# Redesigning a minibinder for a colicin E3-like ribonuclease

Our target is a bacterial protein containing a colicin E3-like ribonuclease domain.

Target sequence: MIAEVQQERSGCAILFHPHEGENNLTRLPIPKPSILDECDYLGAFSGERRWRSLDCKRLYTWDSLHGEIEVFNARGKHLGSVDPVTGALLKDAVRGRTIDV

Starting binder: QQQSKLSPTQRKLLQYRAQNPGDTKGFQKKFNDFLDDQDELVEAADAAGSGAAAAKKKKKKKA

A model of the two together, with the target as the first chain:
Amino acid sequence: MIAEVQQERSGCAILFHPHEGENNLTRLPIPKPSILDECDYLGAFSGERRWRSLDCKRLYTWDSLHGEIEVFNARGKHLGSVDPVTGALLKDAVRGRTIDV
Amino acid sequence: QQQSKLSPTQRKLLQYRAQNPGDTKGFQKKFNDFLDDQDELVEAADAAGSGAAAAKKKKKKKA
């Protein structure tokens, strides 16, 4: 079970987009155990949480809408999306997708 | 669980995790190997436009 300890949803925030999970738990929690358990949490960047692998070669972000880990290399280039528990590749790298490192 | 194509490396990673649920070190090694391959592909595609060959970064020999 993954508990989402965010903003308890009881507030009915008006800021939410209709397409961003209205009544279906708009945000999926990070499972435990997950690949992120072995990473350093860096904080939120532009509203998206970011982790760094212990070998410093990867950056990860959590896609709470789809329940996936987005993977970037140390230069900020997208490498794909993976399952947080199994590491299975879910989406291929998207050319031109980057994060600010 | 999303359906996505699995590379041979991903298949071995899933098998390893199923067979060795308590061995996070071995799992992490296989997962990092997969991501190294992905990184090489992405950087090679970028380098093909310029011909630069500086993909070496500080890389821990092993943990």
């Amino acid at each position: 079970m993954i508990a989402e300890v965010q903003q308890e949803r009881s507030g009915c925030a008006i800021l939410f987009h209709p397409h961003e999970g209205e009544n279906n738990l708009t945000r999926l929690p990070i499972p435990k155990p997950s690949i992120l358990d072995e990473c350093d949490y860096l904080g939120a960047f532009s509203g998206e949480r970011r982790w760094r692998s212990l070998d410093c070669k990867r950056l990860y972000t959590w896609d709470s809408l789809h329940g996936e880990i987005e993977v970037f290399n140390a230069r900020g280039k997208h490498l794909g999306s993976v399952d947080p528990v199994t590491g299975a590749l879910l989406k291929d790298a998207v050319r031109g997708r980057t994060i600010d490192v | 669980q999303q359906q996505s194509k699995l590379s041979p490396t991903q298949r071995k990673l899933l098998q390893y995790r199923a067979q060795n649920p308590g061995d996070t070190k071995g799992f992490q090694k296989k997962f990092n190997d997969f991501l190294d391959d992905q990184d090489e592909l992405v950087e090679a595609a970028d380098a093909a436009g310029s011909g630069a060959a500086a993909a070496k970064k500080k890389k821990k020999k092993k943990a």

Every structure and every effect on binding here is computed, not measured in a laboratory.

## 1. F31L and F34Y

We begin in the binder's second helix, where Phe31 rests against the target's Ile35, Val82 and Gly87, and Phe34 against its Leu89. Bearing F31L and F34Y, the binder is predicted to bind about as strongly, so the starting design remains our baseline.

The pose shifts. Leu31 keeps only the target's Gly87, while Tyr34 retains Leu89 and adds a hydrogen bond to Asp92. Gains and losses may cancel.

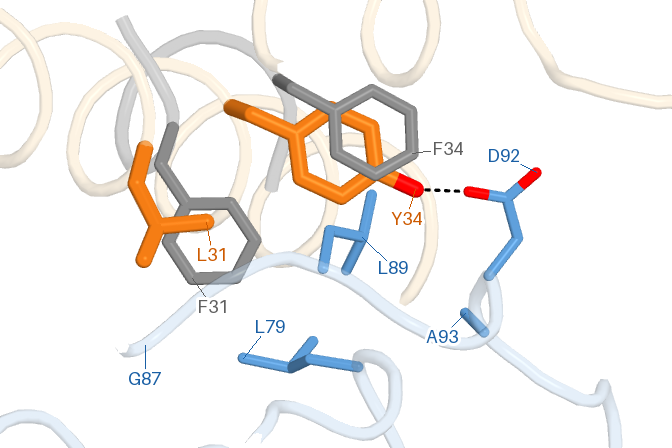
F31L and F34Y near the target's Gly87, Leu89 and Asp92, with the old binder overlaid on the new pose; old side chains are gray, new ones orange and target residues blue. Throughout, dashed lines are the polar contacts of just the one model drawn; a bond that most other predictions lack is treated as absent in the text.

## 2. Q1R and R17E

The binder's Gln1 grazes the target's Asp83, and Arg17 hydrogen-bonds to the backbone of target Val85. Q1R with R17E is expected to weaken binding.

No reliable pose emerges. Glutamate cannot donate a hydrogen bond as arginine does, which may matter, though both replacements could contribute.

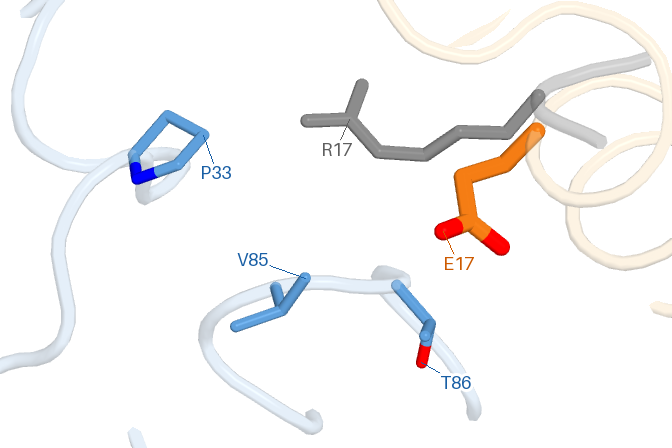
R17E near the target's Val85 and Thr86, overlaid on the earlier pose.

## 3. Q28N and V42P

The binder's Gln28 lies against the target's Glu38, and Val42 against its Lys77 and Leu79. With Q28N and V42P, the modelled binder holds the target less firmly.

Its position becomes uncertain. Asparagine has less reach than glutamine, and proline may disrupt the second helix.

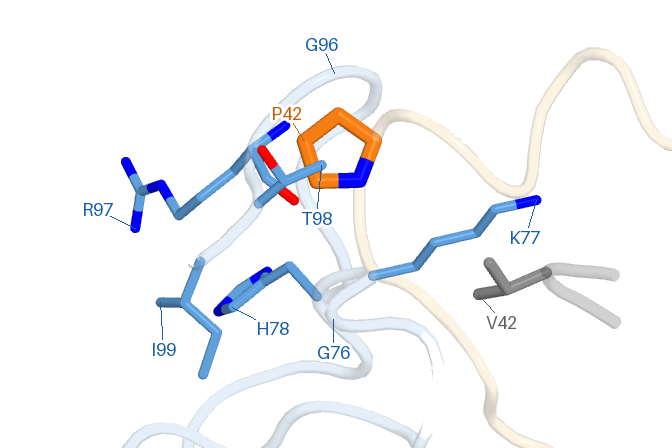
V42P near the target's Lys77 and His78, overlaid on the earlier pose.

## 4. F34A and D39Y

Binder Phe34 covers the target's Leu89, while Asp39 hydrogen-bonds to its Asn73 and touches Leu79. Should the binder carry F34A and D39Y, its predicted affinity will fall.

Again we have no trustworthy pose. Alanine gives up nonpolar surface, and tyrosine may be too bulky for the aspartate's site.

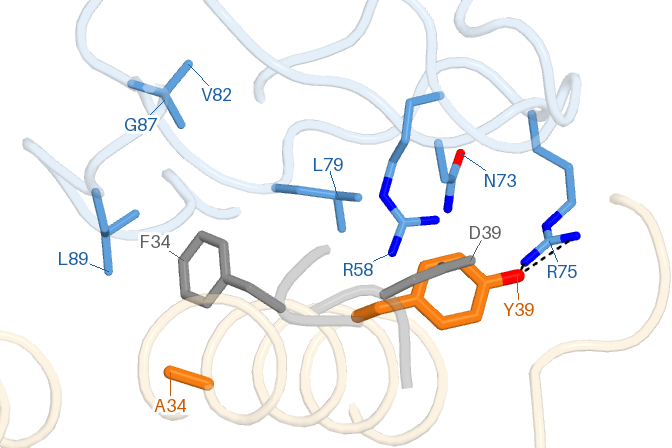
F34A and D39Y with the target's Asn73, Leu79 and Leu89.

## 5. F27G and K59R

The binder's Phe27 leans on the target's Thr86, whereas its Lys59 makes no lasting contact. F27G with K59R is a predicted loss for binding.

The binder cannot be placed reliably. I suspect the glycine, which removes a ring and tends to loosen helices.

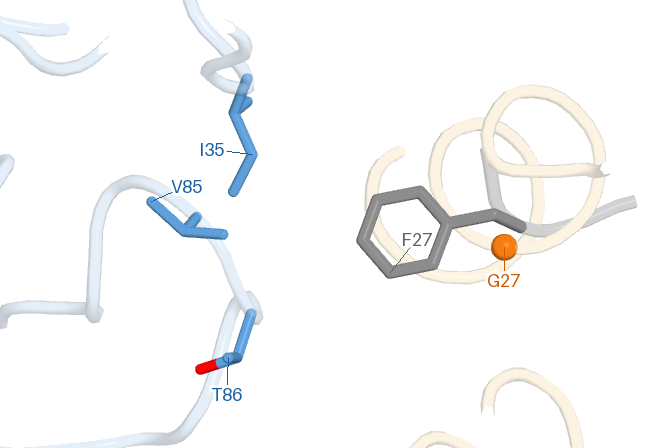
F27G near the target's Ile35 and Thr86, overlaid on the earlier pose.

## 6. Q28M and Q38L

Binder Gln28 meets the target's Glu38, and binder Gln38 only brushes its Leu79 and Leu89. Bearing Q28M and Q38L, the binder is predicted to bind more strongly. This becomes our baseline.

Met28 keeps the target's Glu38 and reaches its Ile35, which binder Phe27 now touches too. Leu38 settles against target Leu79. Nonpolar side chains probably suit these greasy neighbours better than amides do.

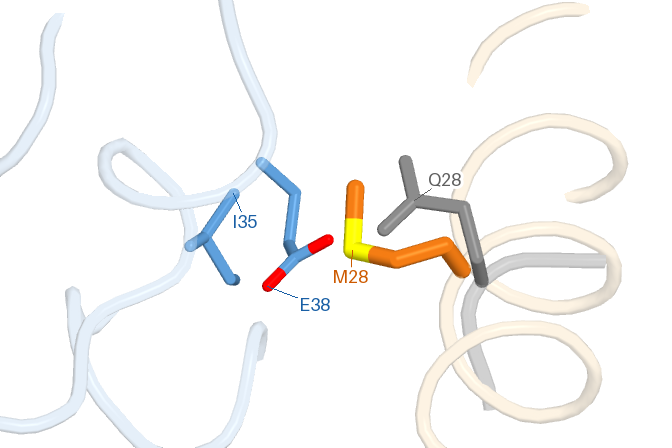
Q28M with the target's Ile35 and Glu38.

## 7. Q10Y and F31R

In this baseline, Gln10 skims the target's Ala88 and Leu89, and Phe31 sits against its Ile35, Val82 and Gly87. Q10Y with F31R is expected to weaken binding.

Tyr10 does reach the target's Leu89, but Arg31 hardly engages the patch the ring covered. A charge is probably unwelcome on that largely nonpolar surface.

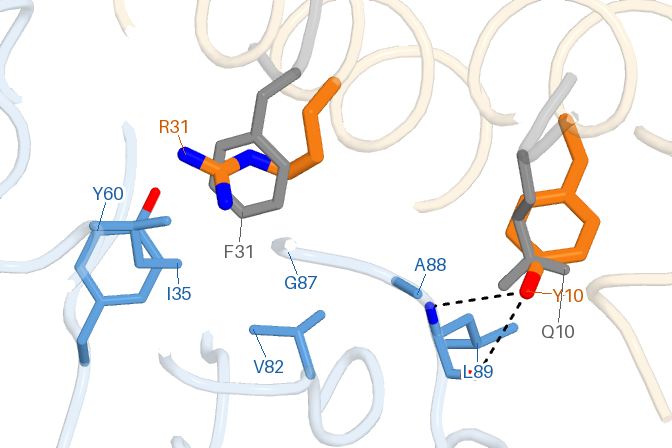
Q10Y and F31R with the target's Ile35, Val82, Gly87 and Leu89.

## 8. L13I and L35E

Binder Leu13 lightly touches the target's Thr86 and Gly87, and Leu35 nestles among its Arg58, Tyr60 and Val71. With L13I and L35E, the modelled binder holds the target far less firmly.

There is no dependable pose to inspect. Even with the target's Arg58 nearby, burying a carboxylate against tyrosine and valine is likely costly.

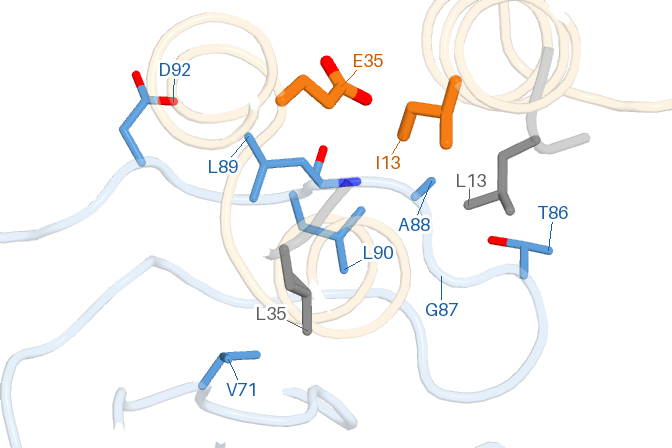
L13I and L35E near the target's Val71, Thr86 and Gly87, overlaid on the earlier pose.

## 9. D39V and E43I

The binder's Asp39 and Glu43 both hydrogen-bond to the target's Asn73, and Glu43 forms salt bridges with its Arg75 and Lys77. Should the binder carry D39V and E43I, its computed affinity will fall.

Val39 keeps only target Leu79, and Ile43 finds no stable partner. This polar, positively charged stretch of the target seems to prefer acids.

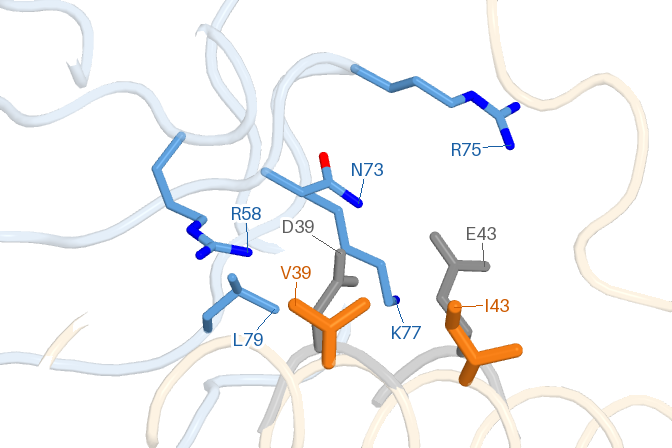
D39V and E43I with the target's Asn73, Arg75, Lys77 and Leu79.

## 10. Q10E and L13M

In the binder's first helix, Gln10 sits at the fringe of the target's Ala88 and Leu89, and Leu13 just reaches its Thr86 and Gly87. Q10E with L13M is a large predicted gain for binding, and we carry both into the baseline.

Glu10 hydrogen-bonds to the backbone of target Leu89, and Met13 lies against Gly87. Binder Phe31 also gains target Tyr60, while Leu38 trades target Leu79 for Leu89. Perhaps the carboxylate accepts a backbone NH while flexible methionine fits over the glycine, but we cannot divide the credit.

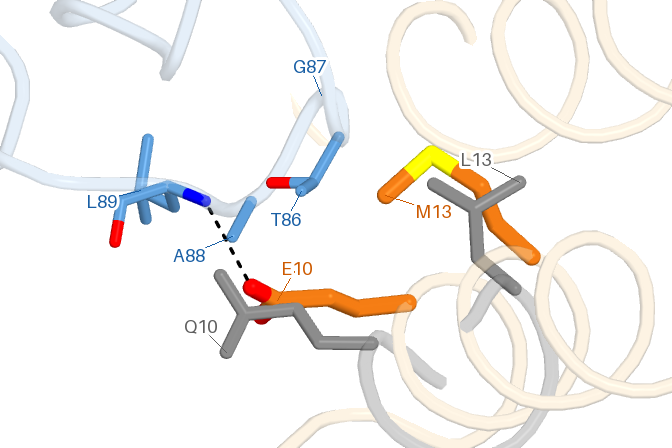
Q10E and L13M with the target's Gly87, Ala88 and Leu89.

## 11. D36E and D39E

Binder Asp36 now forms salt bridges with the target's Lys57 and Arg58, and Asp39 engages its Arg58, Asn73 and Leu79. Bearing D36E and D39E, the binder is predicted to bind with roughly unchanged strength, so the baseline stands.

Glu39 preserves the aspartate's contacts, while Glu36 largely lets go. Small new nonpolar contacts elsewhere may compensate.

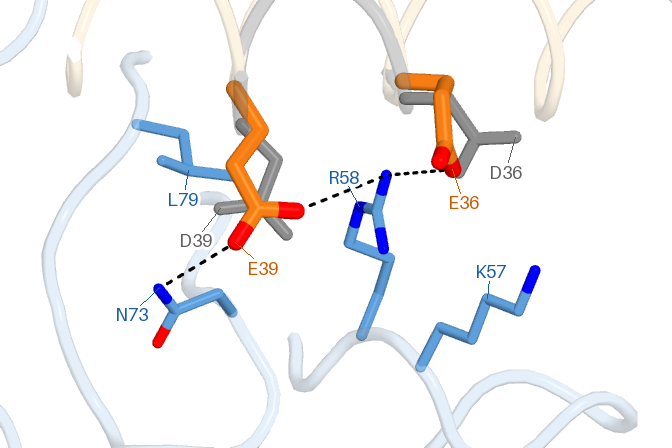
D36E and D39E with the target's Lys57, Arg58 and Asn73.

## 12. F31H and D36Y

The binder's Phe31 spans the target's Ile35, Tyr60, Val82 and Gly87, and Asp36 pairs with its Lys57 and Arg58. F31H with D36Y is expected to weaken binding greatly.

His31 loses target Tyr60 and Val82, and Tyr36 cannot form salt bridges. A smaller, polar ring and a missing charge may both hurt.

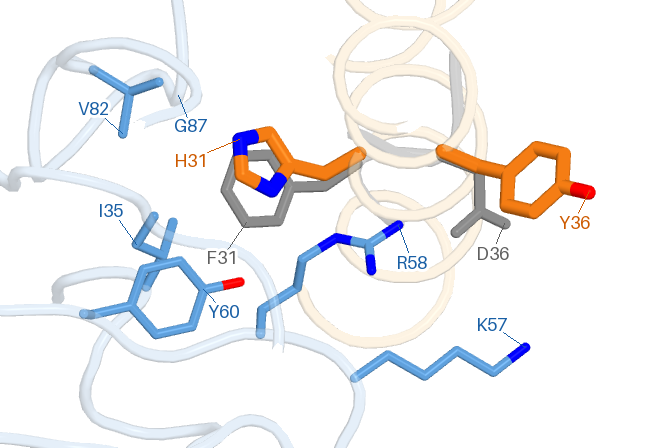
F31H and D36Y with the target's Ile35, Arg58, Tyr60 and Val82.

## 13. F31I and F34V

Binder Phe31 covers that same patch, and Phe34 lies on the target's Leu89. With F31I and F34V, the modelled binder holds the target far less firmly.

Ile31 keeps only target Gly87, Val34 loses touch, and binder Glu10 gives up its hydrogen bond and approaches the like-charged target Asp83. Leucine also lost contacts at position 31 in trial 1, but a ring remained at 34. Shrinking both may be too much.

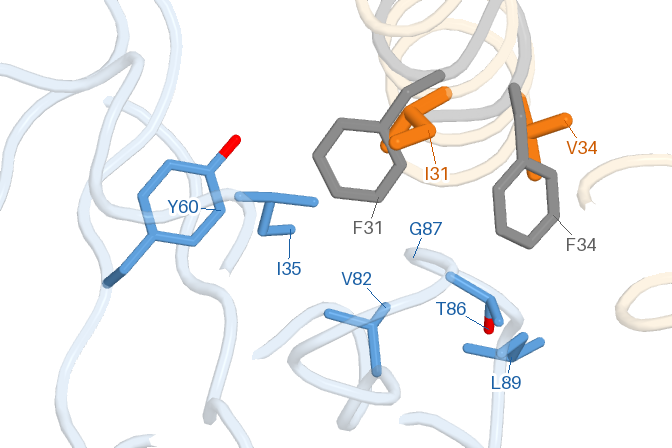
F31I and F34V with the target's Ile35, Val82, Gly87 and Leu89.

## 14. F27L and L38I

The binder's Phe27 bridges the target's Ile35 and Thr86, and its Leu38 touches target Leu89. Should the binder carry F27L and L38I, its predicted affinity will fall sharply.

Ile38 contacts both target Leu79 and Leu89, but Leu27 only grazes Val85 and Thr86. That points toward the missing ring, without isolating it.

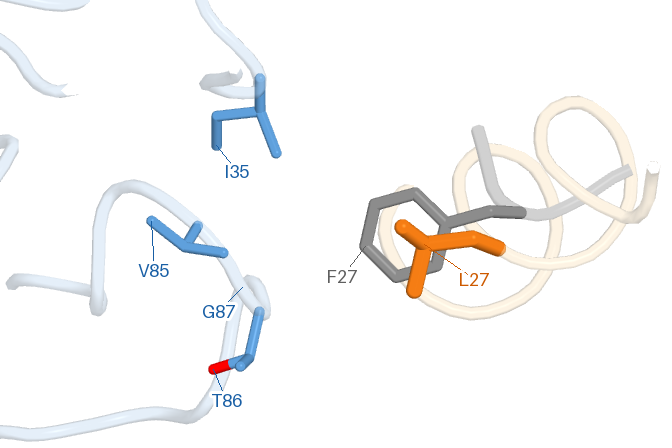
F27L with the target's Ile35, Val85 and Thr86.

## 15. F27V and F34R

Binder Phe27 rests on the target's Ile35 and Thr86, and Phe34 on its Leu89. F27V with F34R is a large predicted loss for binding.

No convincing pose is found. Valine is probably too short, and arginine brings charge to a nonpolar contact.

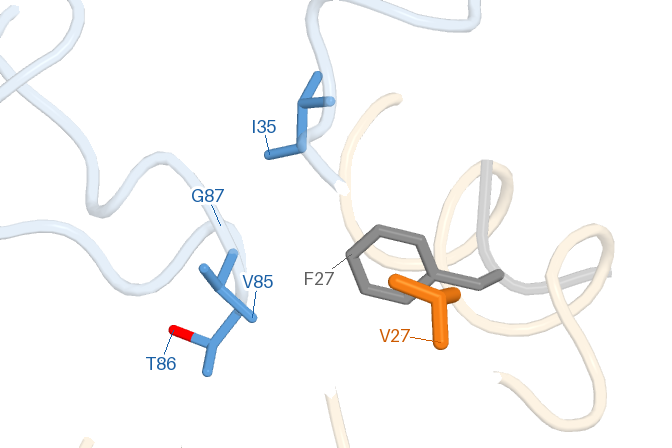
F27V with the target's Ile35 and Thr86.

## 16. M13F and F34A

The binder's Met13 lies over the target's Gly87, and Phe34 over its Leu89. Bearing M13F and F34A, the binder is predicted to bind far less strongly.

Phe13 merely brushes target Thr86, and both Ala34 and binder Leu38 lose target Leu89. Extra bulk at 13 apparently cannot make up for uncovering that leucine.

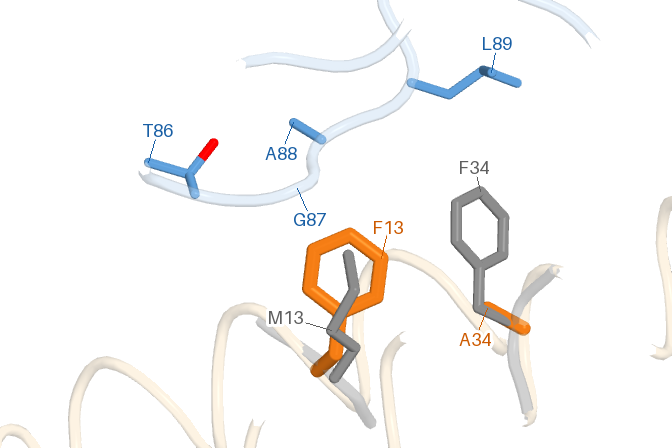
M13F and F34A with the target's Thr86, Gly87 and Leu89.

## 17. Q3P and E40W

Neither Gln3, in the binder's opening loop, nor Glu40, in its second helix, touches the target consistently. Q3P with E40W is expected to improve binding, and both join the baseline.

The new residues make no lasting target contact either, so the contacts leave this gain unexplained.

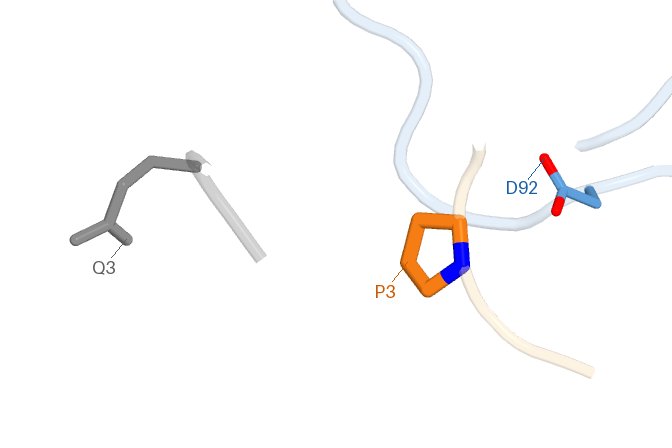
Q3P near the target's Asp92, with the old binder overlaid on the new pose.

## What this target wants

The best design carries Q3P, Q10E, L13M, Q28M, Q38L and E40W. It is predicted to bind far better than the start, with a confidently modelled interface.

Final binder: QQPSKLSPTERKMLQYRAQNPGDTKGFMKKFNDFLDDLDWLVEAADAAGSGAAAAKKKKKKKA

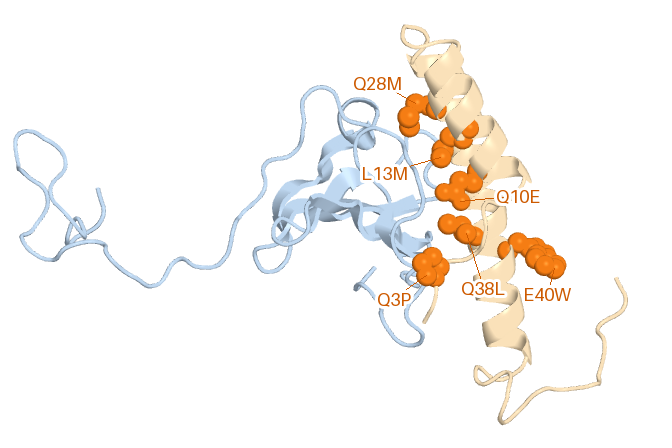
The final complex, with the target pale blue, the binder pale orange and the changed side chains as orange spheres.

Replacements came in pairs, so individual preferences are inferences. The predictions favor a nonpolar core, with binder Phe27 and Met28 on the target's Ile35, Phe31 across its Ile35, Tyr60, Val82 and Gly87, Phe34 and Leu38 on its Leu89, and Leu35 against its Tyr60 and Val71. Leucine at 31 is tolerated together with tyrosine at 34.

Along the target's loop from Val85 to Leu89, they favor backbone hydrogen bonds from binder Glu10 and Arg17, with flexible Met13 between them. Facing the target's Lys57, Arg58, Asn73, Arg75 and Lys77, they favor acids at binder positions 36, 39 and 43, with glutamate acceptable at the first two.

Finally, the predictions argue against charging the core, removing those acids, shrinking the rings at 27 or 34, and putting glycine or proline into the second helix.